Target, the HisH subunit of imidazole glycerol phosphate synthase from Staphylococcus: MIVIVDYGLGNILNVQRAVQHLGYDVVVSRDPEVIERADQLILPGVGHFKDAMQAIDRYELAPLLKSQQKPIIGICLGMQLLYAFSEEGHVPGLGFFEGHVRAIETPYTVPHLGWNQLKSDVPGLDKDVYYVHTYQAPMNEDVVAYTDYGTQIPGIVQRGQYIGIQFHPEKSGDYGLDILAQALKGGWQHD

Starting design, a 63-residue minibinder: DRRERYEFEADLMFEIWDNAENEEELEEFLERLRSENGDPEYLERLEEVARFARAYFRRLEGR

Predicted complex (target, then binder):
Amino acid sequence: MIVIVDYGLGNILNVQRAVQHLGYDVVVSRDPEVIERADQLILPGVGHFKDAMQAIDRYELAPLLKSQQKPIIGICLGMQLLYAFSEEGHVPGLGFFEGHVRAIETPYTVPHLGWNQLKSDVPGLDKDVYYVHTYQAPMNEDVVAYTDYGTQIPGIVQRGQYIGIQFHPEKSGDYGLDILAQALKGGWQHD
Amino acid sequence: DRRERYEFEADLMFEIWDNAENEEELEEFLERLRSENGDPEYLERLEEVARFARAYFRRLEGR
């Protein structure tokens, strides 16, 4: 059973439909008992980092999520919330990944809006996916795939059982759904 | 300012995804939005996002 964590921000219906289409039992919840029974968690989100962390704090979700010791997939803002800190509001995140989320610095337009190609040493992570964001994770060893947009932008990150996807796999066609399926199967980093 | 720019473009793209499943529905939705708000700055930003939204649906439909 997969639980999509509902901290009250963002439209989660498209993510829920995508996970159901892939054949998983999925529940949307913030109930601690439901989250504790989940095999995997998805942390969705859109909007501002600070507002999302305030909502997470209101529902006391940070200690709960940190206690689970199970796979978490963060999507878009949800990926960024997995990081230690964000310059968007100058507040701490959940701290599953080290480093700071920072504003995209590029000669191109911001937000980064539209189809853009993934690049990776992993075969098959090499096609267009759909981005909508203005802040980015740092380029480091956790990055599985990135995109060029006048600077390098992490598109997929992984550290152990924690995965982040900056783009919207649920809106990136069949290719995006295939990426989400791979993440749900444990991703790209293996022993 | 930069935060406001992100909110508008991202919020609008998500609103489009909630109200349109193809380019025809996109154009119907955009026309409704134009009829509801005549502010020139709003309309300019709307048309910028509209170009990205058209490209989105065309890529999905025309592959």
């Amino acid at each position: 059973m997969i639980v999509i964590v509902d901290y009250g921000l963002g439209n989660i219906l498209n993510v829920q439909r995508a996970v159901q289409h892939l054949g998983y039992d999925v529940v949307v919840s913030r109930d601690p008992e439901v989250i504790e029974r989940a095999d995997q968690l998805i942390l969705p989100g859109v909007g501002h980092f600070k507002d999302a962390m305030q909502a997470i704090d209101r529902y006391e979700l940070a200690p709960l999520l940190k206690s689970q010791q199970k796979p978490i997939i963060g999507i878009c803002l949800g990926m960024q919330l997995l990081y230690a800190f964000s310059e968007e509001g100058h507040v701490p995140g959940l701290g599953f990944f080290e480093g700071h989320v920072r504003a995209i610095e590029t000669p191109y337009t911001v937000p980064h809006l539209g189809w853009n190609q993934l690049k990776s040493d992993v075969p098959g992570l090499d096609k267009d996916v759909y981005y909508v964001h203005t802040y980015q994770a740092p380029m480091n060893e956790d990055v599985v795939a990135y995109t060029d947009y006048g600077t390098q932008i992490p598109g997929i990150v992984q550290r152990g059982q924690y995965i982040g996807i900056q783009f919207h796999p649920e809106k990136s066609g069949d290719y995006g759904l295939d990426i989400l399926a791979q993440a749900l199967k444990g991703g790209w980093q293996h022993d | 300012d930069r935060r406001e720019r992100y909110e508008f473009e991202a919020d609008l793209m998500f609103e489009i995804w909630d109200n349109a499943e193809n380019e025809e529905e996109l154009e119907e939705f955009l026309e409704r939005l134009r009829s509801e708000n005549g502010d020139p700055e709003y309309l300019e930003r709307l048309e910028e996002v509209a170009r990205f939204a058209r490209a989105y649906f065309r890529r999905l439909e025309g592959r």

The binder meets the site with two helices. Helix 1 lies across the target's Val46, His48, Val110, Pro111, Tyr130 and His168, while helix 3 covers its Leu113, Trp115 and Asp128. Both reach the target's Lys171. All structures and binding effects here come from computation rather than measurement. Each candidate is built on the current lead, initially the starting design, and compared with it. Mutations always refer to the binder.

The first candidate, Leu60Asp in helix 3, has lower predicted affinity. Leu60 rests against the target's Trp115, and with aspartate there the binder has no reliable modelled placement. A short, charged side chain is probably a poor partner for the indole ring.

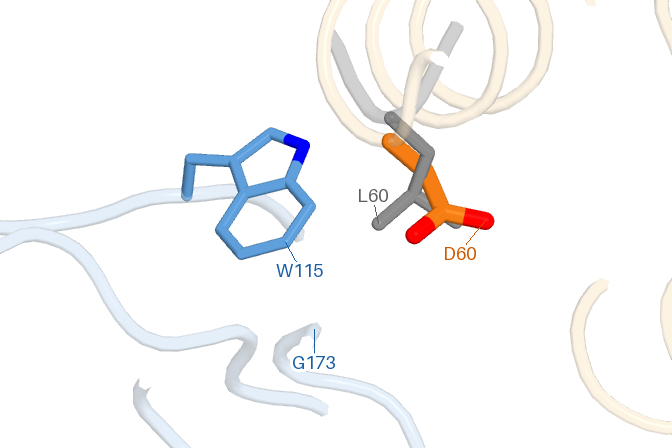
Leu60Asp near the target's Trp115 and Gly173, with the old side chain gray, the new one orange and target residues blue, as in all close-ups. Throughout, dashed lines are the polar contacts of just the one model drawn; the text goes by what most predictions agree on, which may be fewer bonds.

Phe14His, in helix 1, leaves predicted affinity about the same. Histidine keeps phenylalanine's contacts with the target's Val46 and His168, and the binder's Trp17 picks up Val132. A smaller, more polar ring seems acceptable here, but the lead stays as it is.

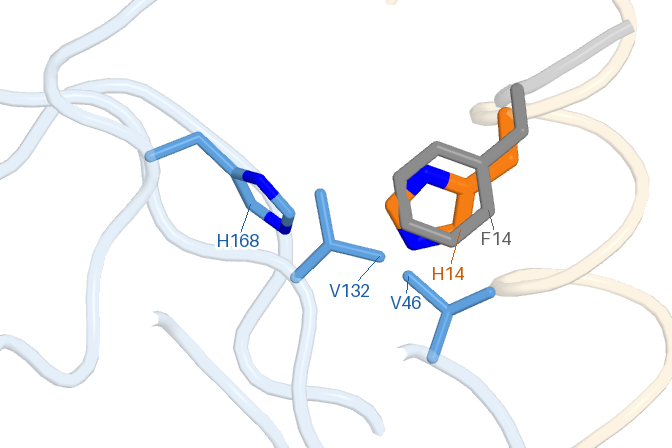
Phe14His beside the target's Val46, Val132 and His168.

With Tyr6Met, Phe14His and Tyr56Leu together, predicted affinity is far lower. In the lead, Tyr6 touches the target's His133 and Thr134. Tyr56, in helix 3, lies against Trp115, Tyr130 and Lys171 and hydrogen-bonds to the Lys171 backbone. The variant cannot be positioned with confidence. Since Phe14His was harmless alone, suspicion falls on the lost tyrosines, though this candidate cannot separate them.

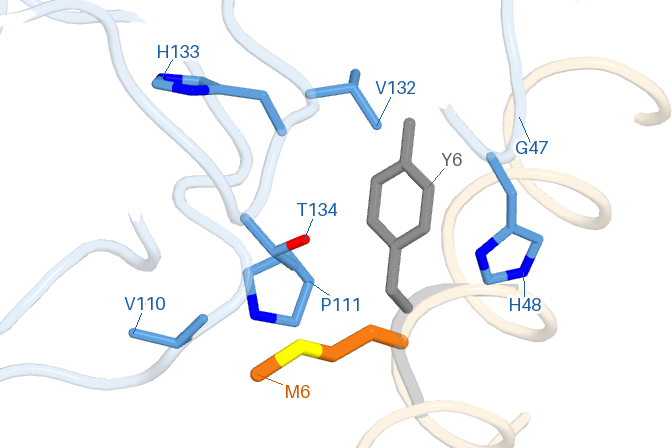
Tyr6Met, laid onto the earlier design's pose, near target residues including His48, Pro111, His133 and Thr134.

Arg3Ala makes no real difference to predicted affinity. The arginine's contact with the target's His48 disappears, and Tyr6 leaves Thr134, while the binder's Phe14 and Trp17 both gain Val132. The long side chain at the start of helix 1 looks dispensable.

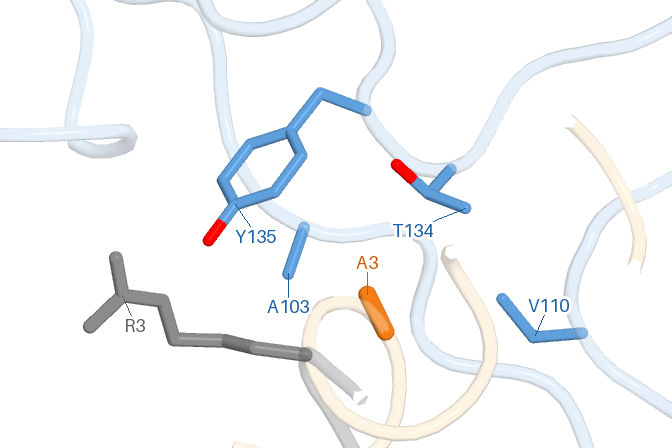
Arg3Ala, with the old binder laid onto the new pose, near the target's Val110, Thr134 and Tyr135.

Predicted affinity is lower for Leu60Lys. As with aspartate, the model finds no dependable binding arrangement to replace the one with leucine on Trp115. Both charges now cost something, which suggests that this spot prefers a nonpolar side chain.

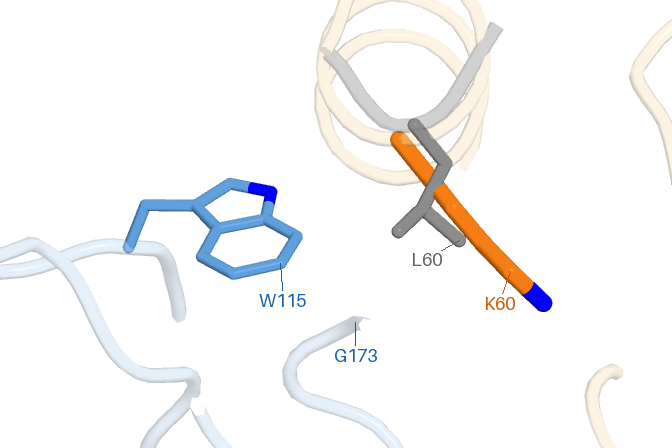
Leu60Lys near the target's Trp115 and Gly173.

Arg59Tyr comes out level in predicted affinity. Arg59 leans on the target's Trp115 and forms a salt bridge with Asp128. Tyrosine touches both and hydrogen-bonds to the aspartate, so a neutral donor can apparently stand in for the charge. The lead keeps arginine.

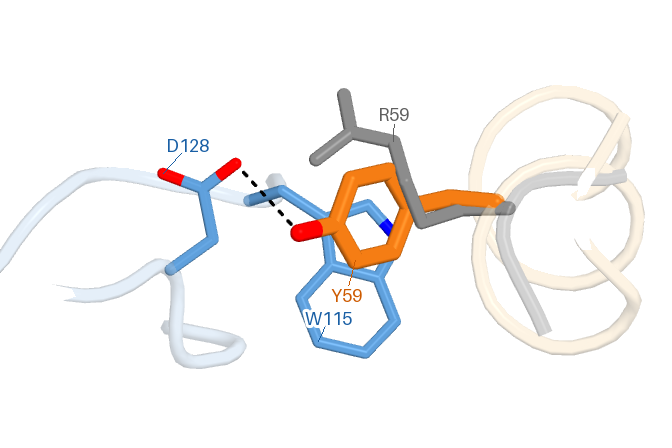
Arg59Tyr with the target's Trp115 and Asp128.

For Arg5Ile, predicted affinity is essentially unchanged. Isoleucine cannot make the arginine's hydrogen bond to the backbone of the target's Val110, and finds no lasting contact of its own. The binder's Tyr6 gains Val110 and Phe14 gains Val132, so the bond is either minor or compensated.

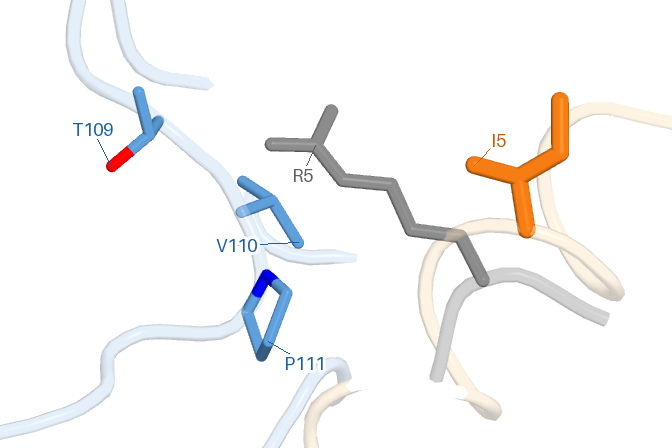
Arg5Ile beside the target's Thr109, Val110 and Pro111.

Combining Arg3Glu, Glu9Met and Phe14His gives higher predicted affinity, and all three enter the current lead. Met9 keeps the glutamate's contact with the target's Pro111, offering a nonpolar surface to the proline ring. His14 sits against Val46 and Val132 in place of Val46 and His168, while the binder's Tyr6 gains Val110 and Met13 gains Val132. Glu3 gives up His48 and, like the binder's Glu7, lies near the target's Glu88, where repulsion would be expected. Methionine is a plausible contributor, but it is never tested alone, so the gain belongs to the set.

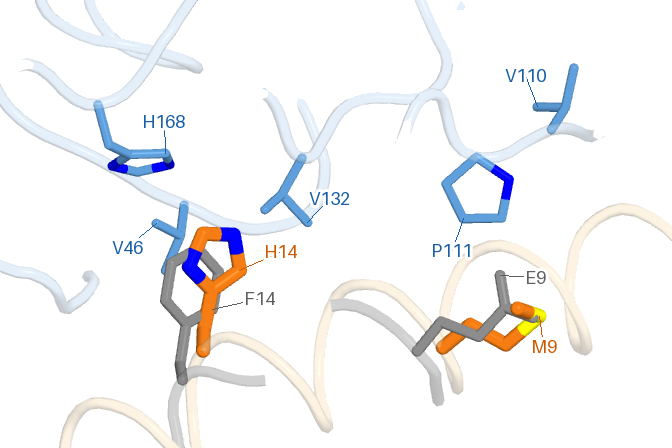
Phe14His and Glu9Met among the target's Val46, Val110, Pro111, Val132 and His168.

Phe52His, in helix 3, has higher predicted affinity and is carried forward. Phenylalanine only presses against the target's Leu113. Histidine keeps that contact and adds a hydrogen bond to the Leu113 backbone. The likely advantage is a compact ring that can serve both the greasy side chain and the polar main chain of this strand.

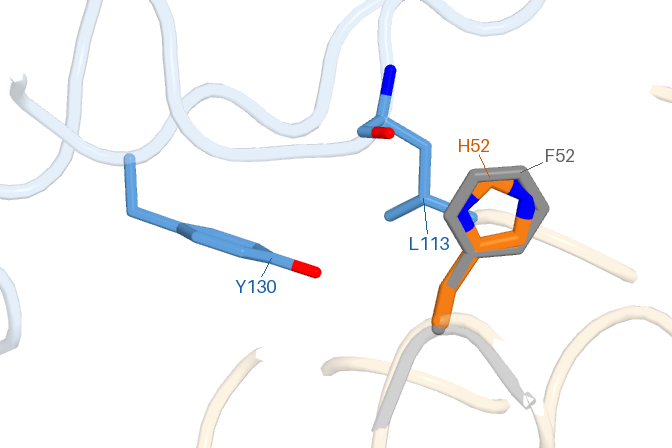
Phe52His with the target's Leu113 and Tyr130.

Predicted affinity holds about steady with Glu7Asp, Trp17Ile and Tyr56Phe. Asp7 remains close to the target's like-charged Glu88. Ile17 keeps Tyr130 and His168, drops Val132, and swaps packing on Lys171 for a hydrogen bond from its own backbone. Phe56 retains all three of tyrosine's packing partners and loses the bond to the Lys171 backbone, though its main chain now bonds to Trp115. Elsewhere, the binder's Glu3 bonds to Tyr135, His14 bonds to the Val132 backbone, and Ala10 meets Pro111. Gains and losses may cancel, and none of these mutations is kept.

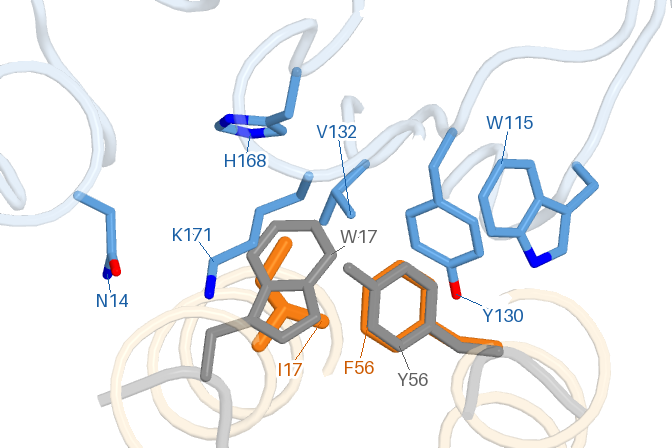
Trp17Ile and Tyr56Phe among target residues including Trp115, Tyr130, His168 and Lys171.

Tyr6Phe has no appreciable effect on predicted affinity. Either ring lies on the target's Val110 and Pro111, so the hydroxyl appears to add little.

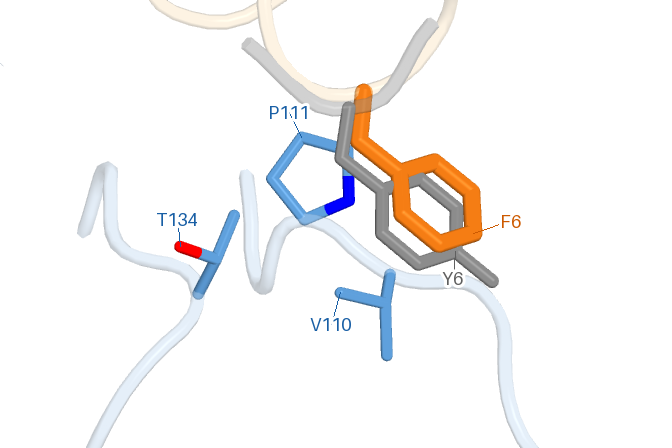
Tyr6Phe near the target's Val110, Pro111 and Thr134.

His52Trp gives much lower predicted affinity. Tryptophan still touches the target's Leu113, but the hydrogen bond to its backbone is gone, and the binder's His14 loses a contact with His168. Phenylalanine lacked that bond too, so the size of the drop may also reflect a bulky indole disturbing the fit.

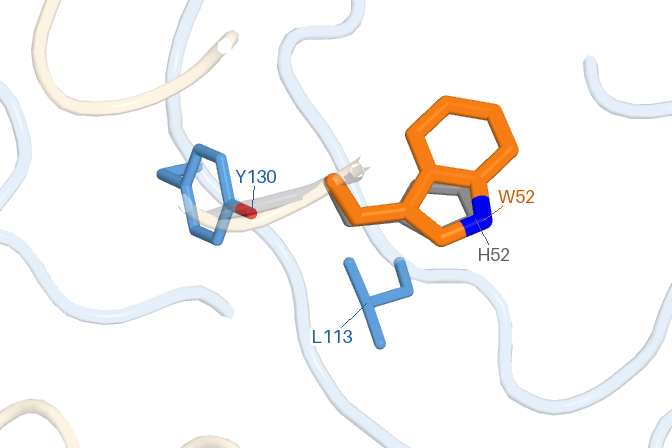
His52Trp with the target's Leu113 and Tyr130.

Predicted affinity is far lower with Tyr56Val. Valine reaches only the target's Tyr130, giving up Trp115, Lys171 and the bond to the Lys171 backbone. Helix 1 contacts change too: Met13 loses Tyr130 and Trp17 loses Val132, and new contacts with Thr109, Pro111 and Asn14 do not make up for it. Valine is probably too short to span this patch, which also makes Tyr56Leu a stronger suspect in the earlier triple mutant.

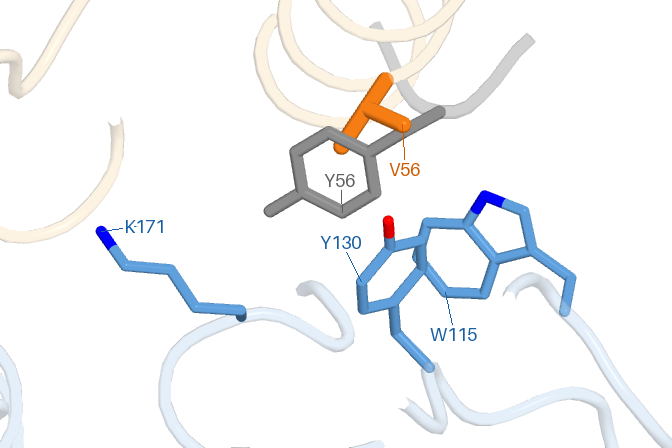
Tyr56Val with the target's Trp115, Tyr130 and Lys171.

Tyr6Ala, Ala10Val and Tyr56Arg together leave predicted affinity roughly where it was. Ala6 keeps the target's Val110 but loses Pro111, while Val10 settles onto Pro111 and Val132, which alanine only grazed. Arg56 reproduces tyrosine's three packing contacts and its bond to the Lys171 backbone, despite bringing a positive charge near that lysine. The binder's His14 trades packing on His168 for a hydrogen bond, His52's backbone bonds to Tyr130, and Met13 loses Tyr130. Reach may matter more than aromaticity at position 56, although the other mutations could mask a cost. The lead is unchanged.

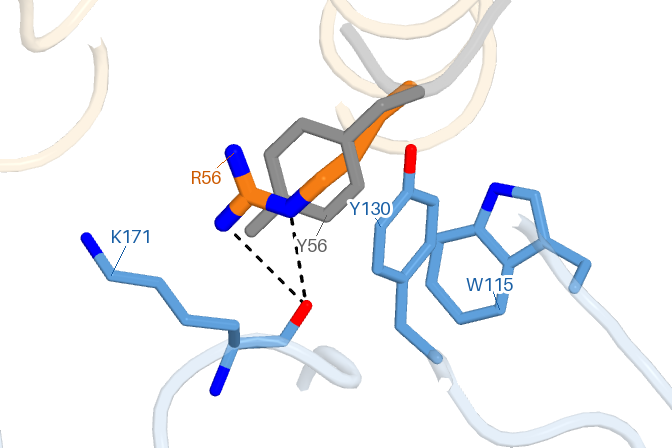
Tyr56Arg with the target's Trp115, Tyr130 and Lys171.

With Trp17Leu, predicted affinity is higher, and this becomes the current lead. Tryptophan touched the target's Tyr130, Val132, His168 and Lys171. Leucine packs only on Tyr130, with its backbone hydrogen-bonding to Lys171. Around it, the binder's His14 bonds to His168, Asp18 bonds to Asn14, and Ala10 contacts Pro111. A smaller side chain may let helix 1 seat better. Isoleucine made the same backbone bond without a net gain, but it is branched differently and came with two other mutations.

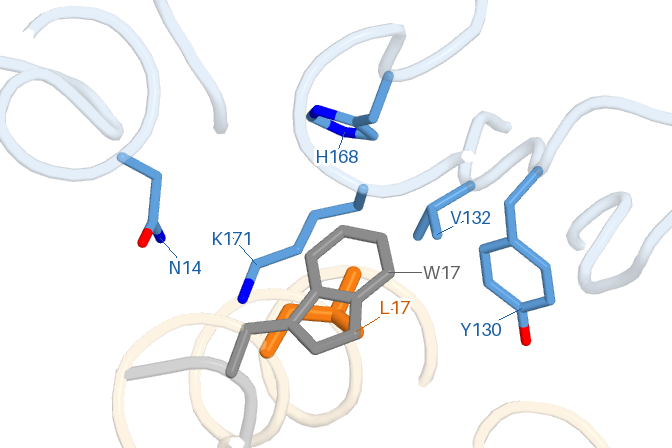
Trp17Leu among the target's Asn14, Tyr130, Val132, His168 and Lys171.

The combination of Tyr6Ala, Asp18Ala and Glu28Ala scarcely moves predicted affinity. Ala6 again keeps only the target's Val110. Ala18 loses the hydrogen bond to Asn14 and just brushes Asn11 and Asn14, while Leu17 gains a backbone bond to Asn14 and packing on Lys171. Position 28, in helix 2, has no persistent target contact either way. None of the three original side chains seems essential, and the lead stands.

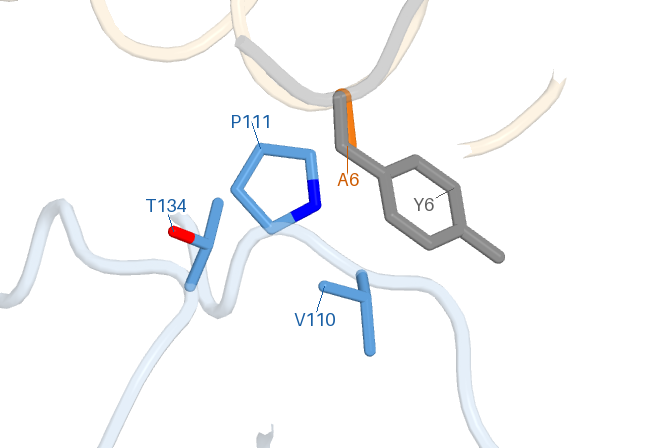
Tyr6Ala near the target's Val110, Pro111 and Thr134.

The best design overall carries Arg3Glu, Glu9Met, Phe14His, Trp17Leu and Phe52His. Its predicted affinity is far higher than the starting design's, and its interface is modelled with confidence.

Final design: DREERYEFMADLMHEILDNAENEEELEEFLERLRSENGDPEYLERLEEVARHARAYFRRLEGR

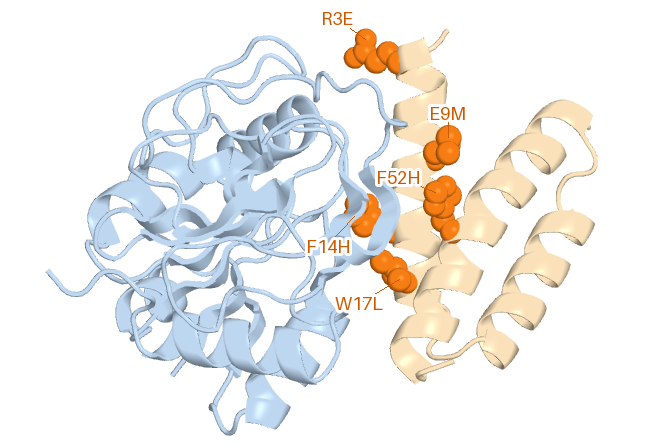
The whole final complex, with the target pale blue, the binder pale orange and side chains that differ from the start shown as orange spheres.

On helix 3, the predictions favor a side chain at binder position 56 that spans the target's Trp115, Tyr130 and Lys171. Tyrosine does this, and phenylalanine and arginine are tolerated in combinations. Position 60 does best with leucine against Trp115, and position 59 accepts arginine or tyrosine to pair with Asp128. Histidine is preferred at 52, against Leu113, although its hydrogen bond is absent from the final model.

On helix 1, they favor leucine over tryptophan at 17, beside the target's Tyr130. The supporting contacts are a ring at 14 against Val46, Val132 and His168, and methionines at 9 and 13 covering Pro111, Leu113, Tyr130 and Val132, though neither methionine's contribution is isolated. Positions 3, 5, 6 and 18 look more forgiving. The changes to avoid, going by these predictions, are a charge at 60, tryptophan at 52, and valine, or possibly leucine, at 56.